# Mutating a minibinder against a bacterial bis(5'-adenosyl)-triphosphatase

The surface this binder covers lies near the N-terminus of a bacterial bis(5'-adenosyl)-triphosphatase. It takes in the start of the chain, a short helix, the loop that follows, and the end of a nearby strand. The binder is a helical miniprotein of 84 residues.

Target sequence: MATVFERIIAGELPCAKVYEDDRVFAFMDAGQVNPGHVIVASKAPYETLMDADEATAAALMTAAWRIARAVEAAFAPAGMTVLQANRAAGWQTVPHLHLHVLPRHADDGVELVWPRKEPGLEKLRELAARIRL

Starting binder: SAGEERFMAYVREKYPRLVKLFEREMRKFKEALGAGDLEKAKKAMELMLMHAGQRDNEPADLLEEALREELAAAGLEGAFPHVR

Computed backbone of the complex, before any changes:
């Protein structure tokens, strides 16, 4: 079944388009948490970042960078959060690879909180050794 | 309509913050159809489809059905084949 972003990219659902190239389609988030909030989606229907080919992953971040600069110029936000979520546990709601370019302001009600731990340097080195690139 | 009722029940359960938007725009849509103002009807429909379509397939599909029923009741089936 096509994702809602596939339907938007195909022109089957309306959107306010921001940018498009061979790999990327970007449009305004309907909710506009803060003015200037943009969704930057892969045209190929990858679900997660880990599924994507390298060229698409690079194109998404490049488009997000250009869009973030334009949003900063247009809306003068106090800050900017660029984020990408994978699967439900990662807060992904539409199972179609996309980044958010989200303008931020003090006390805007957006909370990005993670309960930090302190496992120590020995444990950190052990964890790092498990990551095989 | 029955389609509208199913759609709004879904919105009230899943997206309560959008209830006022959909109630307002559906009213505008129906009023515009009754007045023969197709540009106003299109505007309300596109705004609703944008919001539902950025959520999930289910609310988008339910909304499309509700809109199709309203168009048919107004004798305007197919008036917006490419509203996207």
């Amino acid at each position: 079944m096509a994702t809602v972003f596939e339907r938007i990219i195909a022109g089957e659902l309306p959107c306010a388009k921001v940018y498009e190239d061979d790999r990327v389609f970007a449009f305004m988030d309907a909710g506009q948490v803060n003015p200037g909030h943009v969704i930057v989606a892969s045209k190929a229907p990858y679900e997660t970042l880990m599924d994507a080919d390298e060229a698409t992953a690079a194109a998404l971040m490049t488009a997000a960078w250009r869009i973030a600069r334009a949003v900063e110029a247009a809306f003068a936000p106090a800050g900017m959060t660029v984020l990408q979520a994978n699967r439900a546990a990662g807060w992904q709601t539409v199972p179609h690879l996309h980044l958010h370019v989200l303008p931020r302001h003090a006390d805007d009600g957006v909370e990005l909180v993670w309960p930090r731990k302190e496992p120590g340097l020995e444990k950190l080195r052990e964890l790092a050794a498990r990551i095989r690139l | 309509s029955a389609g509208e009722e199913r759609f709004m029940a879904y919105v009230r359960e899943k997206y309560p913050r959008l209830v006022k938007l959909f109630e307002r725009e559906m009213r505008k849509f129906k009023e515009a159809l009754g007045a023969g103002d197709l540009e106003k009807a299109k505007k309300a429909m596109e705004l609703m489809l944008m919001h539902a379509g950025q959520r999930d397939n289910e609310p988008a599909d339910l909304l499309e059905e509700a809109l199709r029923e309203e168009l048919a009741a107004a004798g305007l089936e197919g008036a917006f084949p490419h509203v996207r």

Nothing here is measured in a lab: the structures are predicted, and each effect is judged from the computed interface.

At the start, the binder's third helix runs from target Pro14 to the strand end at target Phe27 through Ala30, while its fourth helix faces the target's N-terminus and Arg7. Each round mutates the best binder so far, the incumbent, and is compared with it.

Round 1. Glu64Asp, in binder helix 4, is predicted to be harmless. The glutamate forms a salt bridge with target Arg7, whereas aspartate, one methylene shorter, keeps the charge but makes no lasting contact. That bridge therefore seems dispensable, perhaps because binder Asp61 also pairs with the arginine. With nothing gained, the starting design remains the incumbent.

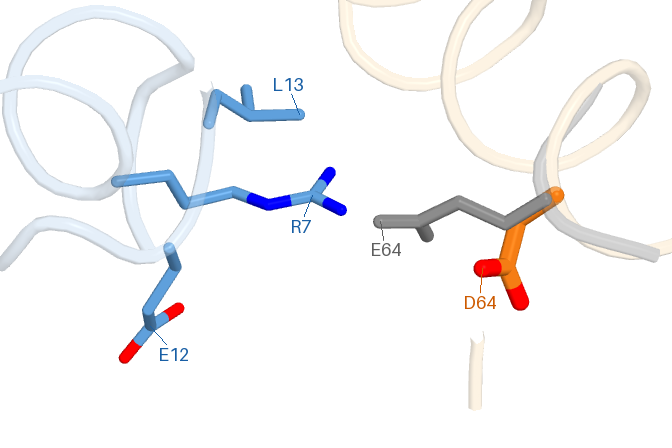
Glu64Asp near target Arg7, Glu12 and Leu13, with the old side chain in gray, the new one in orange and target residues in blue. Each close-up shows one of several predicted models, with close polar atoms joined by dashes; the text goes by what most predictions agree on, which may be fewer bonds.

Round 2. His82Tyr, in the binder's C-terminal loop, is predicted to be helpful. Histidine has no settled contact with the target, but tyrosine lies against target Glu12, Leu13 and Pro14. The larger ring probably covers nonpolar surface on this loop that histidine leaves exposed. Tyr82 is carried forward.

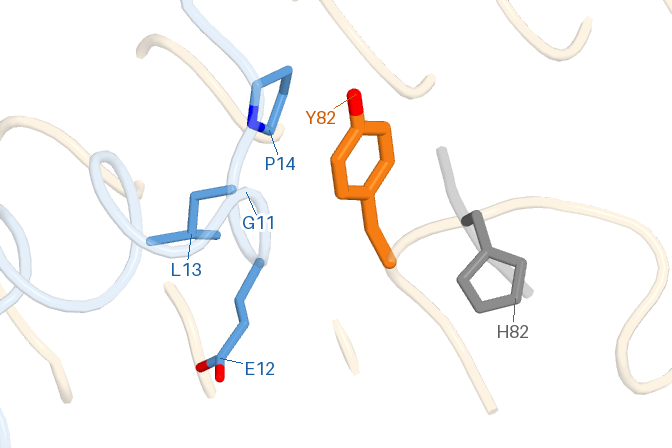
His82Tyr beside target Gly11 through Pro14, with the old binder laid onto the new pose.

Round 3. At the same position, Tyr82Thr is predicted to be harmful. Where tyrosine spans target Glu12 to Pro14, threonine only grazes Glu12. A short, branched side chain apparently cannot reach across the target loop, and the incumbent keeps its tyrosine.

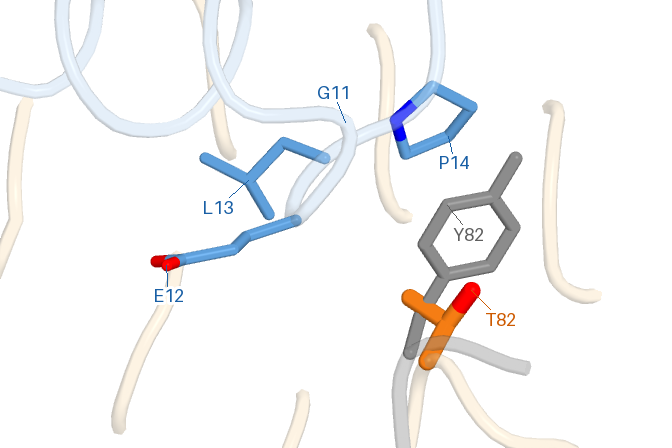
Tyr82Thr with target Gly11, Glu12, Leu13 and Pro14.

Round 4. The prediction for Ala74Ser, in binder helix 4, is that it is harmless. Neither residue is in regular contact with the target, so the added hydroxyl has no evident partner there. The mutation is not kept.

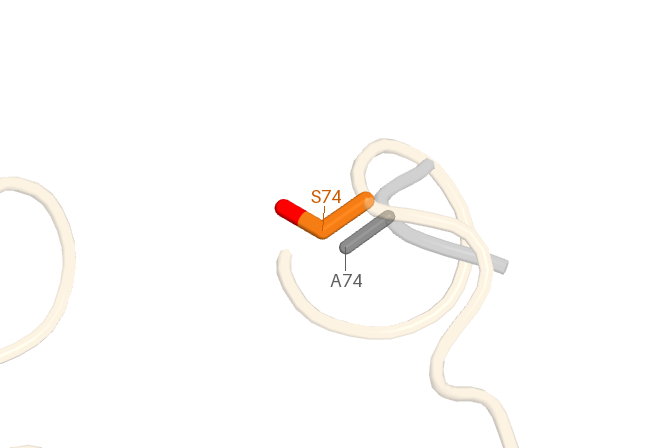
Ala74Ser, with no target residue near enough to be drawn.

Round 5. Glu64Leu, in helix 4, is predicted to be helpful. It gives up the salt bridge to target Arg7 for a glancing contact with the same residue, so the contacts alone do not explain the gain. Since aspartate also loses the bridge and gains nothing, the benefit presumably comes from leucine itself, perhaps its nonpolar character or its liking for helices. Leu64 joins Tyr82 in the incumbent.

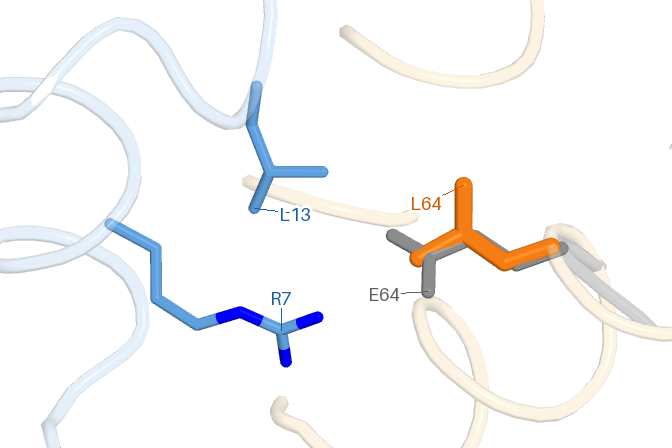
Glu64Leu alongside target Arg7 and Leu13.

Round 6. Leu49Phe, in binder helix 3, is predicted to be severely harmful. Both side chains rest against target Pro14, so there is no change of partner to account for so large a loss. One possibility is that the rigid, bulkier ring fits poorly between the helix and the proline. Leu49 stays.

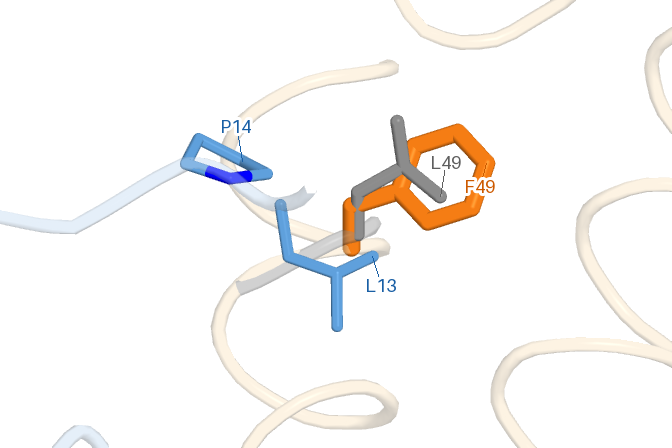
Leu49Phe next to target Leu13 and Pro14.

Round 7. Leu49Tyr and Gln54Asn in helix 3, together with Asn57Ala in helix 4, are predicted to be very harmful. In the incumbent, Leu49 meets target Pro14, and Gln54 hydrogen-bonds to the backbone of target Met28 and Ala30. Binder Asn57 lies against target Met1 and Val4 and hydrogen-bonds to the target's Ala2 backbone and to Arg7. The variant cannot be placed reliably on the target, so its contacts are unknown. Added bulk, a shortened amide and a deleted amide could each contribute, and all are discarded.

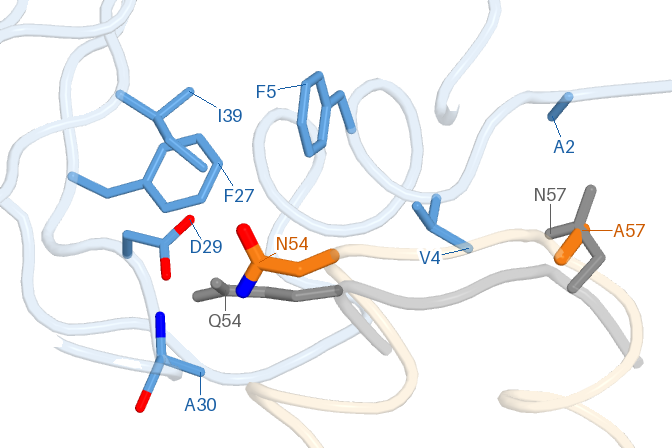
Gln54Asn and Asn57Ala among target residues including Ala2, Val4, Phe27, Asp29 and Ala30.

Round 8. Glu39Lys, early in binder helix 3, is predicted to be harmless. The charge reverses, but neither side chain engages the target, which is probably why it matters so little. The incumbent is unchanged.

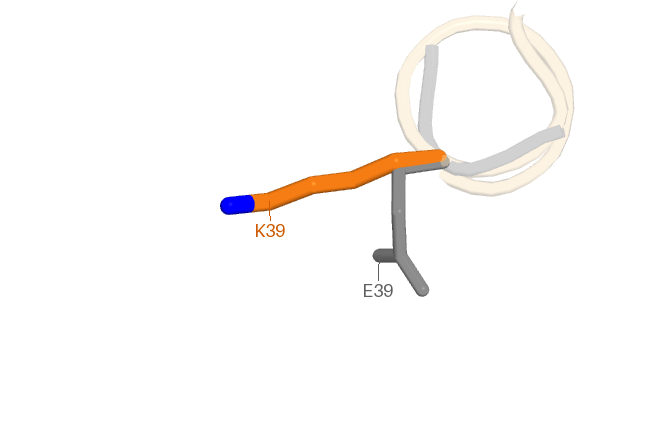
Glu39Lys, with no target residue within drawing distance.

Round 9. Gln54Met, in helix 3, is predicted to be strongly harmful. Methionine lies against the same target residues as glutamine, namely Phe27, Asp29 and Ala30, but the hydrogen bonds to the backbone of target Met28 and Ala30 are gone. Because the two side chains are similar in size, this points to the amide as the important part. Covering backbone polar groups without offering them a partner is generally costly. Gln54 is retained.

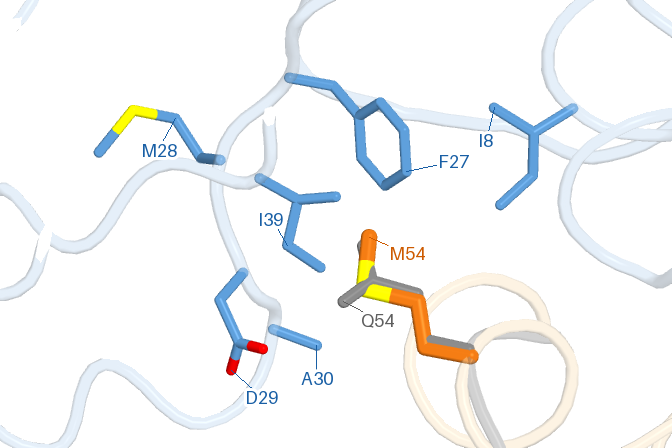
Gln54Met with target Ile8, Phe27 through Ala30, and Ile39.

Round 10. In the binder's C-terminal loop, Tyr82Gln is predicted to be harmful. Glutamine reaches target Gly11 through Pro14 but only skims them, where tyrosine sits firmly on Glu12, Leu13 and Pro14. Length alone seems insufficient, as a flexible polar chain offers little nonpolar surface to this loop. Tyrosine stays.

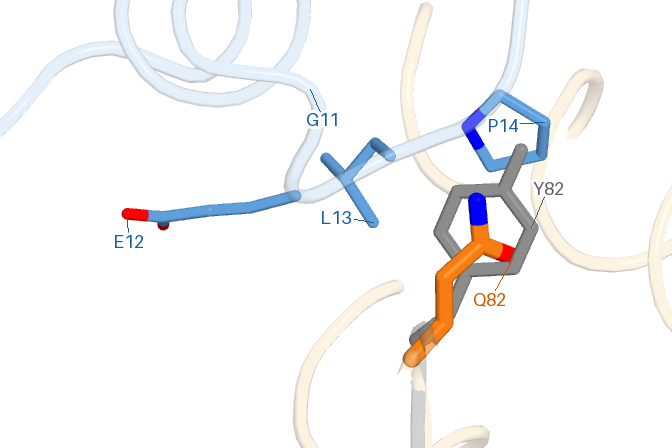
Tyr82Gln beside the target loop from Gly11 to Pro14.

Round 11. The combination of Asp56Met, Asn57Lys and Tyr82Arg is predicted to be severely harmful. Beforehand, binder Asp56, in the turn between helices 3 and 4, just brushes target Val4, while Asn57 hydrogen-bonds to target Ala2 and Arg7 and Tyr82 covers the target loop around Pro14. Afterwards there is no trustworthy arrangement of the complex to inspect. A lysine near target Arg7 could be repelled, but its effect cannot be separated from the others. The incumbent stands.

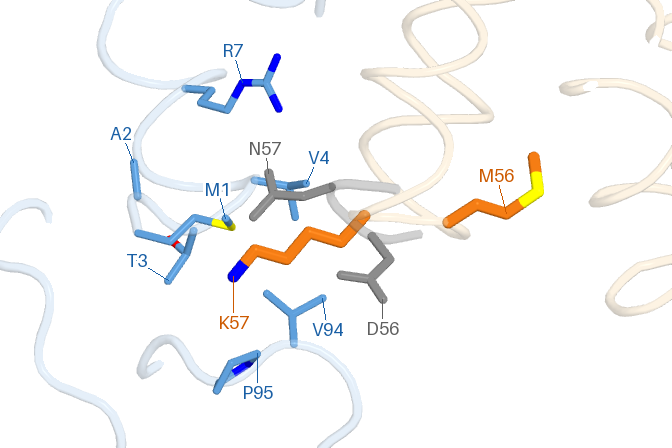
Asn57Lys and Asp56Met near target Met1 through Val4, Arg7, Val94 and Pro95, with the variant laid onto the earlier design's pose.

Round 12. Gly53Ala and Arg55Leu, at the end of helix 3, along with Asn57Val, are predicted to be harmful. Binder Ala53 settles against target Ile8 and Leu13, which glycine hardly reaches, and position 55 keeps a marginal contact with target Val94. Binder Val57 lies on target Thr3 and Val4 but cannot make asparagine's hydrogen bonds. Their loss may outweigh the closer packing, although no single mutation is isolated here. None is kept.

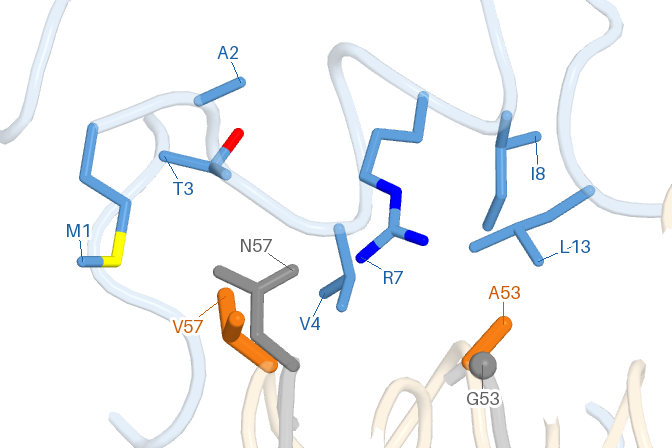
Asn57Val and Gly53Ala with target Met1 through Val4, Arg7, Ile8 and Leu13.

Round 13. Tyr82Leu is predicted to be harmless. Leucine holds on to target Glu12 and Pro14, and although it gives up target Leu13, binder Ala60 now meets that residue. Set beside threonine and glutamine, this suggests that position 82 needs a sizeable hydrophobic group, with neither the ring nor its hydroxyl essential. Leucine brings no advantage, so the incumbent keeps Tyr82.

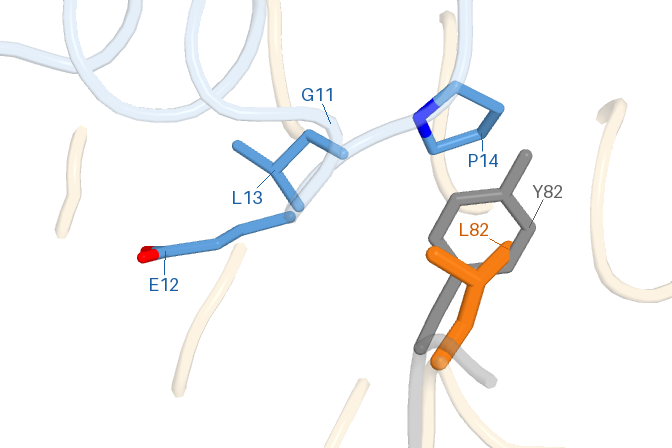
Tyr82Leu shown with target Gly11, Glu12, Leu13 and Pro14.

Round 14. His51Trp, in binder helix 3, is predicted to be harmful. Histidine sits against target Ala30, and tryptophan keeps that contact while extending to target Gly31. The wider contact does not explain the loss, though the large indole may be awkward to accommodate where the target strand runs into a loop. His51 remains.

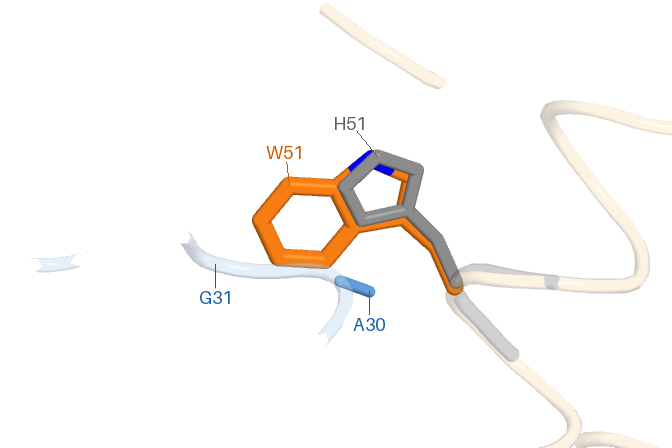
His51Trp next to target Ala30 and Gly31.

Round 15. Taken together, Val19Ala in helix 2, Ala60Val in helix 4 and Ala79Ser in the C-terminal loop are predicted to be helpful. Binder positions 19 and 79 make no persistent target contact before or after. At position 60, alanine only brushes target Arg7, whereas valine nestles against target Leu13. That hydrophobic contact is a plausible source of the gain, but Ala60Val is not tested alone and the others could act through the binder's fold. All three enter the incumbent.

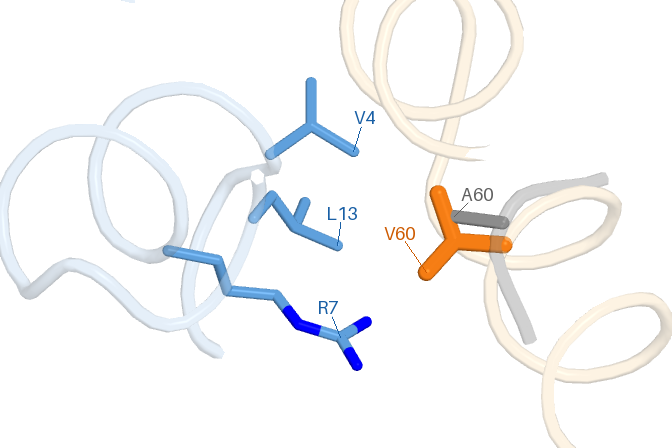
Ala60Val with target Val4, Arg7 and Leu13.

Round 16. Met50Val and Arg55Trp in helix 3, with Asn57Met, are predicted to be very harmful. Binder Val50 keeps methionine's contact with target Ala30 and adds Pro14, while binder Glu46 loses its hold on that proline. Trp55, like the arginine it replaces, only skims target Val4 and Val94, now with Thr93 as well. Met57 lies against target Thr3, Val4 and Arg7 without asparagine's hydrogen bonds. Those missing bonds are again a suspect, though the blame cannot be divided. The set is dropped.

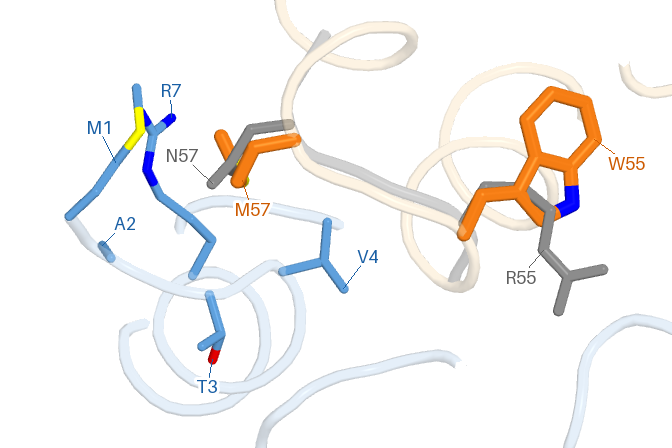
Asn57Met and Arg55Trp near target Met1 through Val4 and Arg7.

Round 17. Glu46Gln, in binder helix 3, is predicted to be harmless. Both side chains lean on target Pro14, which suggests that the contact depends on their shared shape and has little use for the negative charge. The incumbent retains Glu46.

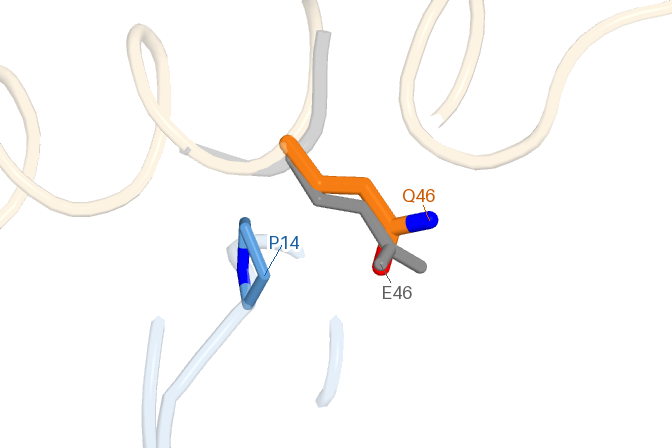
Glu46Gln beside target Pro14.

Round 18. Tyr82Thr, now made in an incumbent that carries Val60 and Leu64, is again predicted to be harmful. As in round 3, contact with target Glu12, Leu13 and Pro14 shrinks to a light touch on Glu12. Binder Met50 picks up target Pro14, but apparently neither this nor the intervening mutations can substitute for a large side chain here. Tyr82 stays.

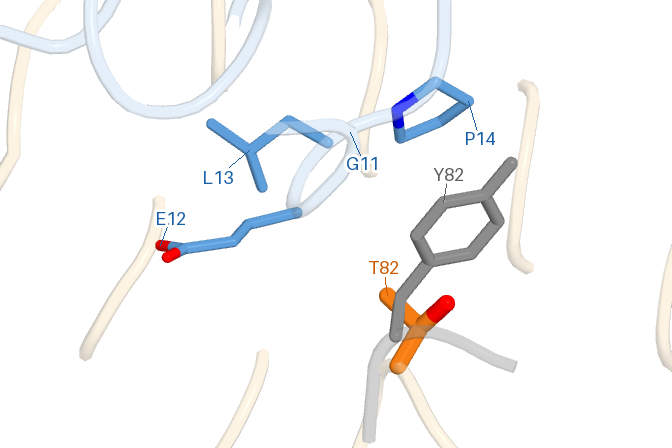
Tyr82Thr alongside target Gly11 through Pro14.

Round 19. Leu49Gln, in helix 3, is predicted to be harmful. Glutamine still meets target Pro14, so the difference presumably lies in the quality of the contact, a polar amide being a poorer match for the proline ring. Together with the larger loss for phenylalanine, this suggests that both size and hydrophobicity matter at this position. Leucine is kept.

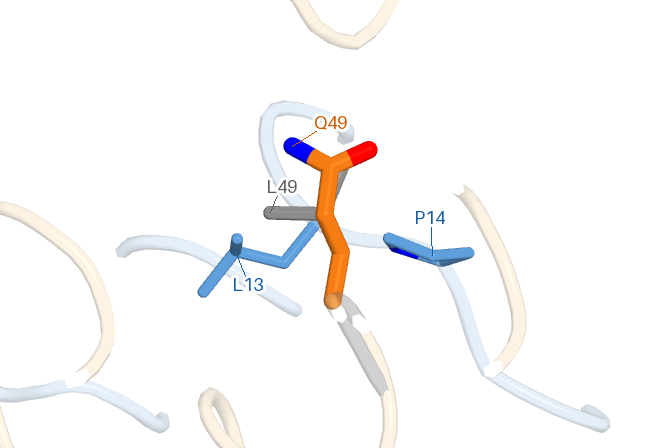
Leu49Gln with target Leu13 and Pro14.

The best design overall is the incumbent from round 15, which carries Val19Ala, Ala60Val, Glu64Leu, Ala79Ser and His82Tyr. It is predicted to be far better than the starting binder, and its interface is modelled with confidence.

Final binder: SAGEERFMAYVREKYPRLAKLFEREMRKFKEALGAGDLEKAKKAMELMLMHAGQRDNEPVDLLLEALREELAAAGLEGSFPYVR

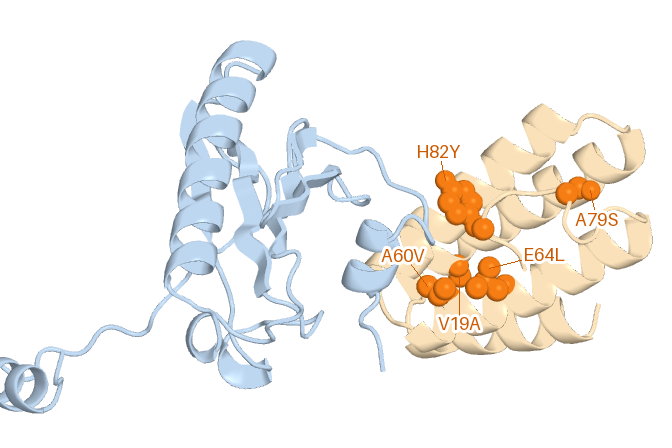
The whole final complex, with the target in pale blue, the binder in pale orange and the side chains that differ from the start as orange spheres.

The predictions favor a binder that offers hydrogen bonds to this target's exposed backbone. The clearest case is binder Gln54, whose amide engages target Met28 and Ala30 and which methionine cannot replace. Binder Asn57 plays a similar part at target Ala2 and Arg7. Every variant lacking it fares worse, though each also carries other mutations. Binder Asp61 keeps a salt bridge to target Arg7 but is never varied, while position 64 does better as leucine than as a second acid.

Around target Leu13 and Pro14, the predictions favor hydrophobic side chains of suitable size: leucine at binder position 49, tyrosine or leucine at 82, and possibly valine at 60, which is tested only in combination. Binder position 46 accepts glutamate or glutamine, and Met50 and His51 complete the contact at target Ala30. The changes to avoid, as computed, are short or polar replacements at 82, phenylalanine or glutamine at 49, tryptophan at 51, and trading the backbone-binding amides for purely nonpolar contact.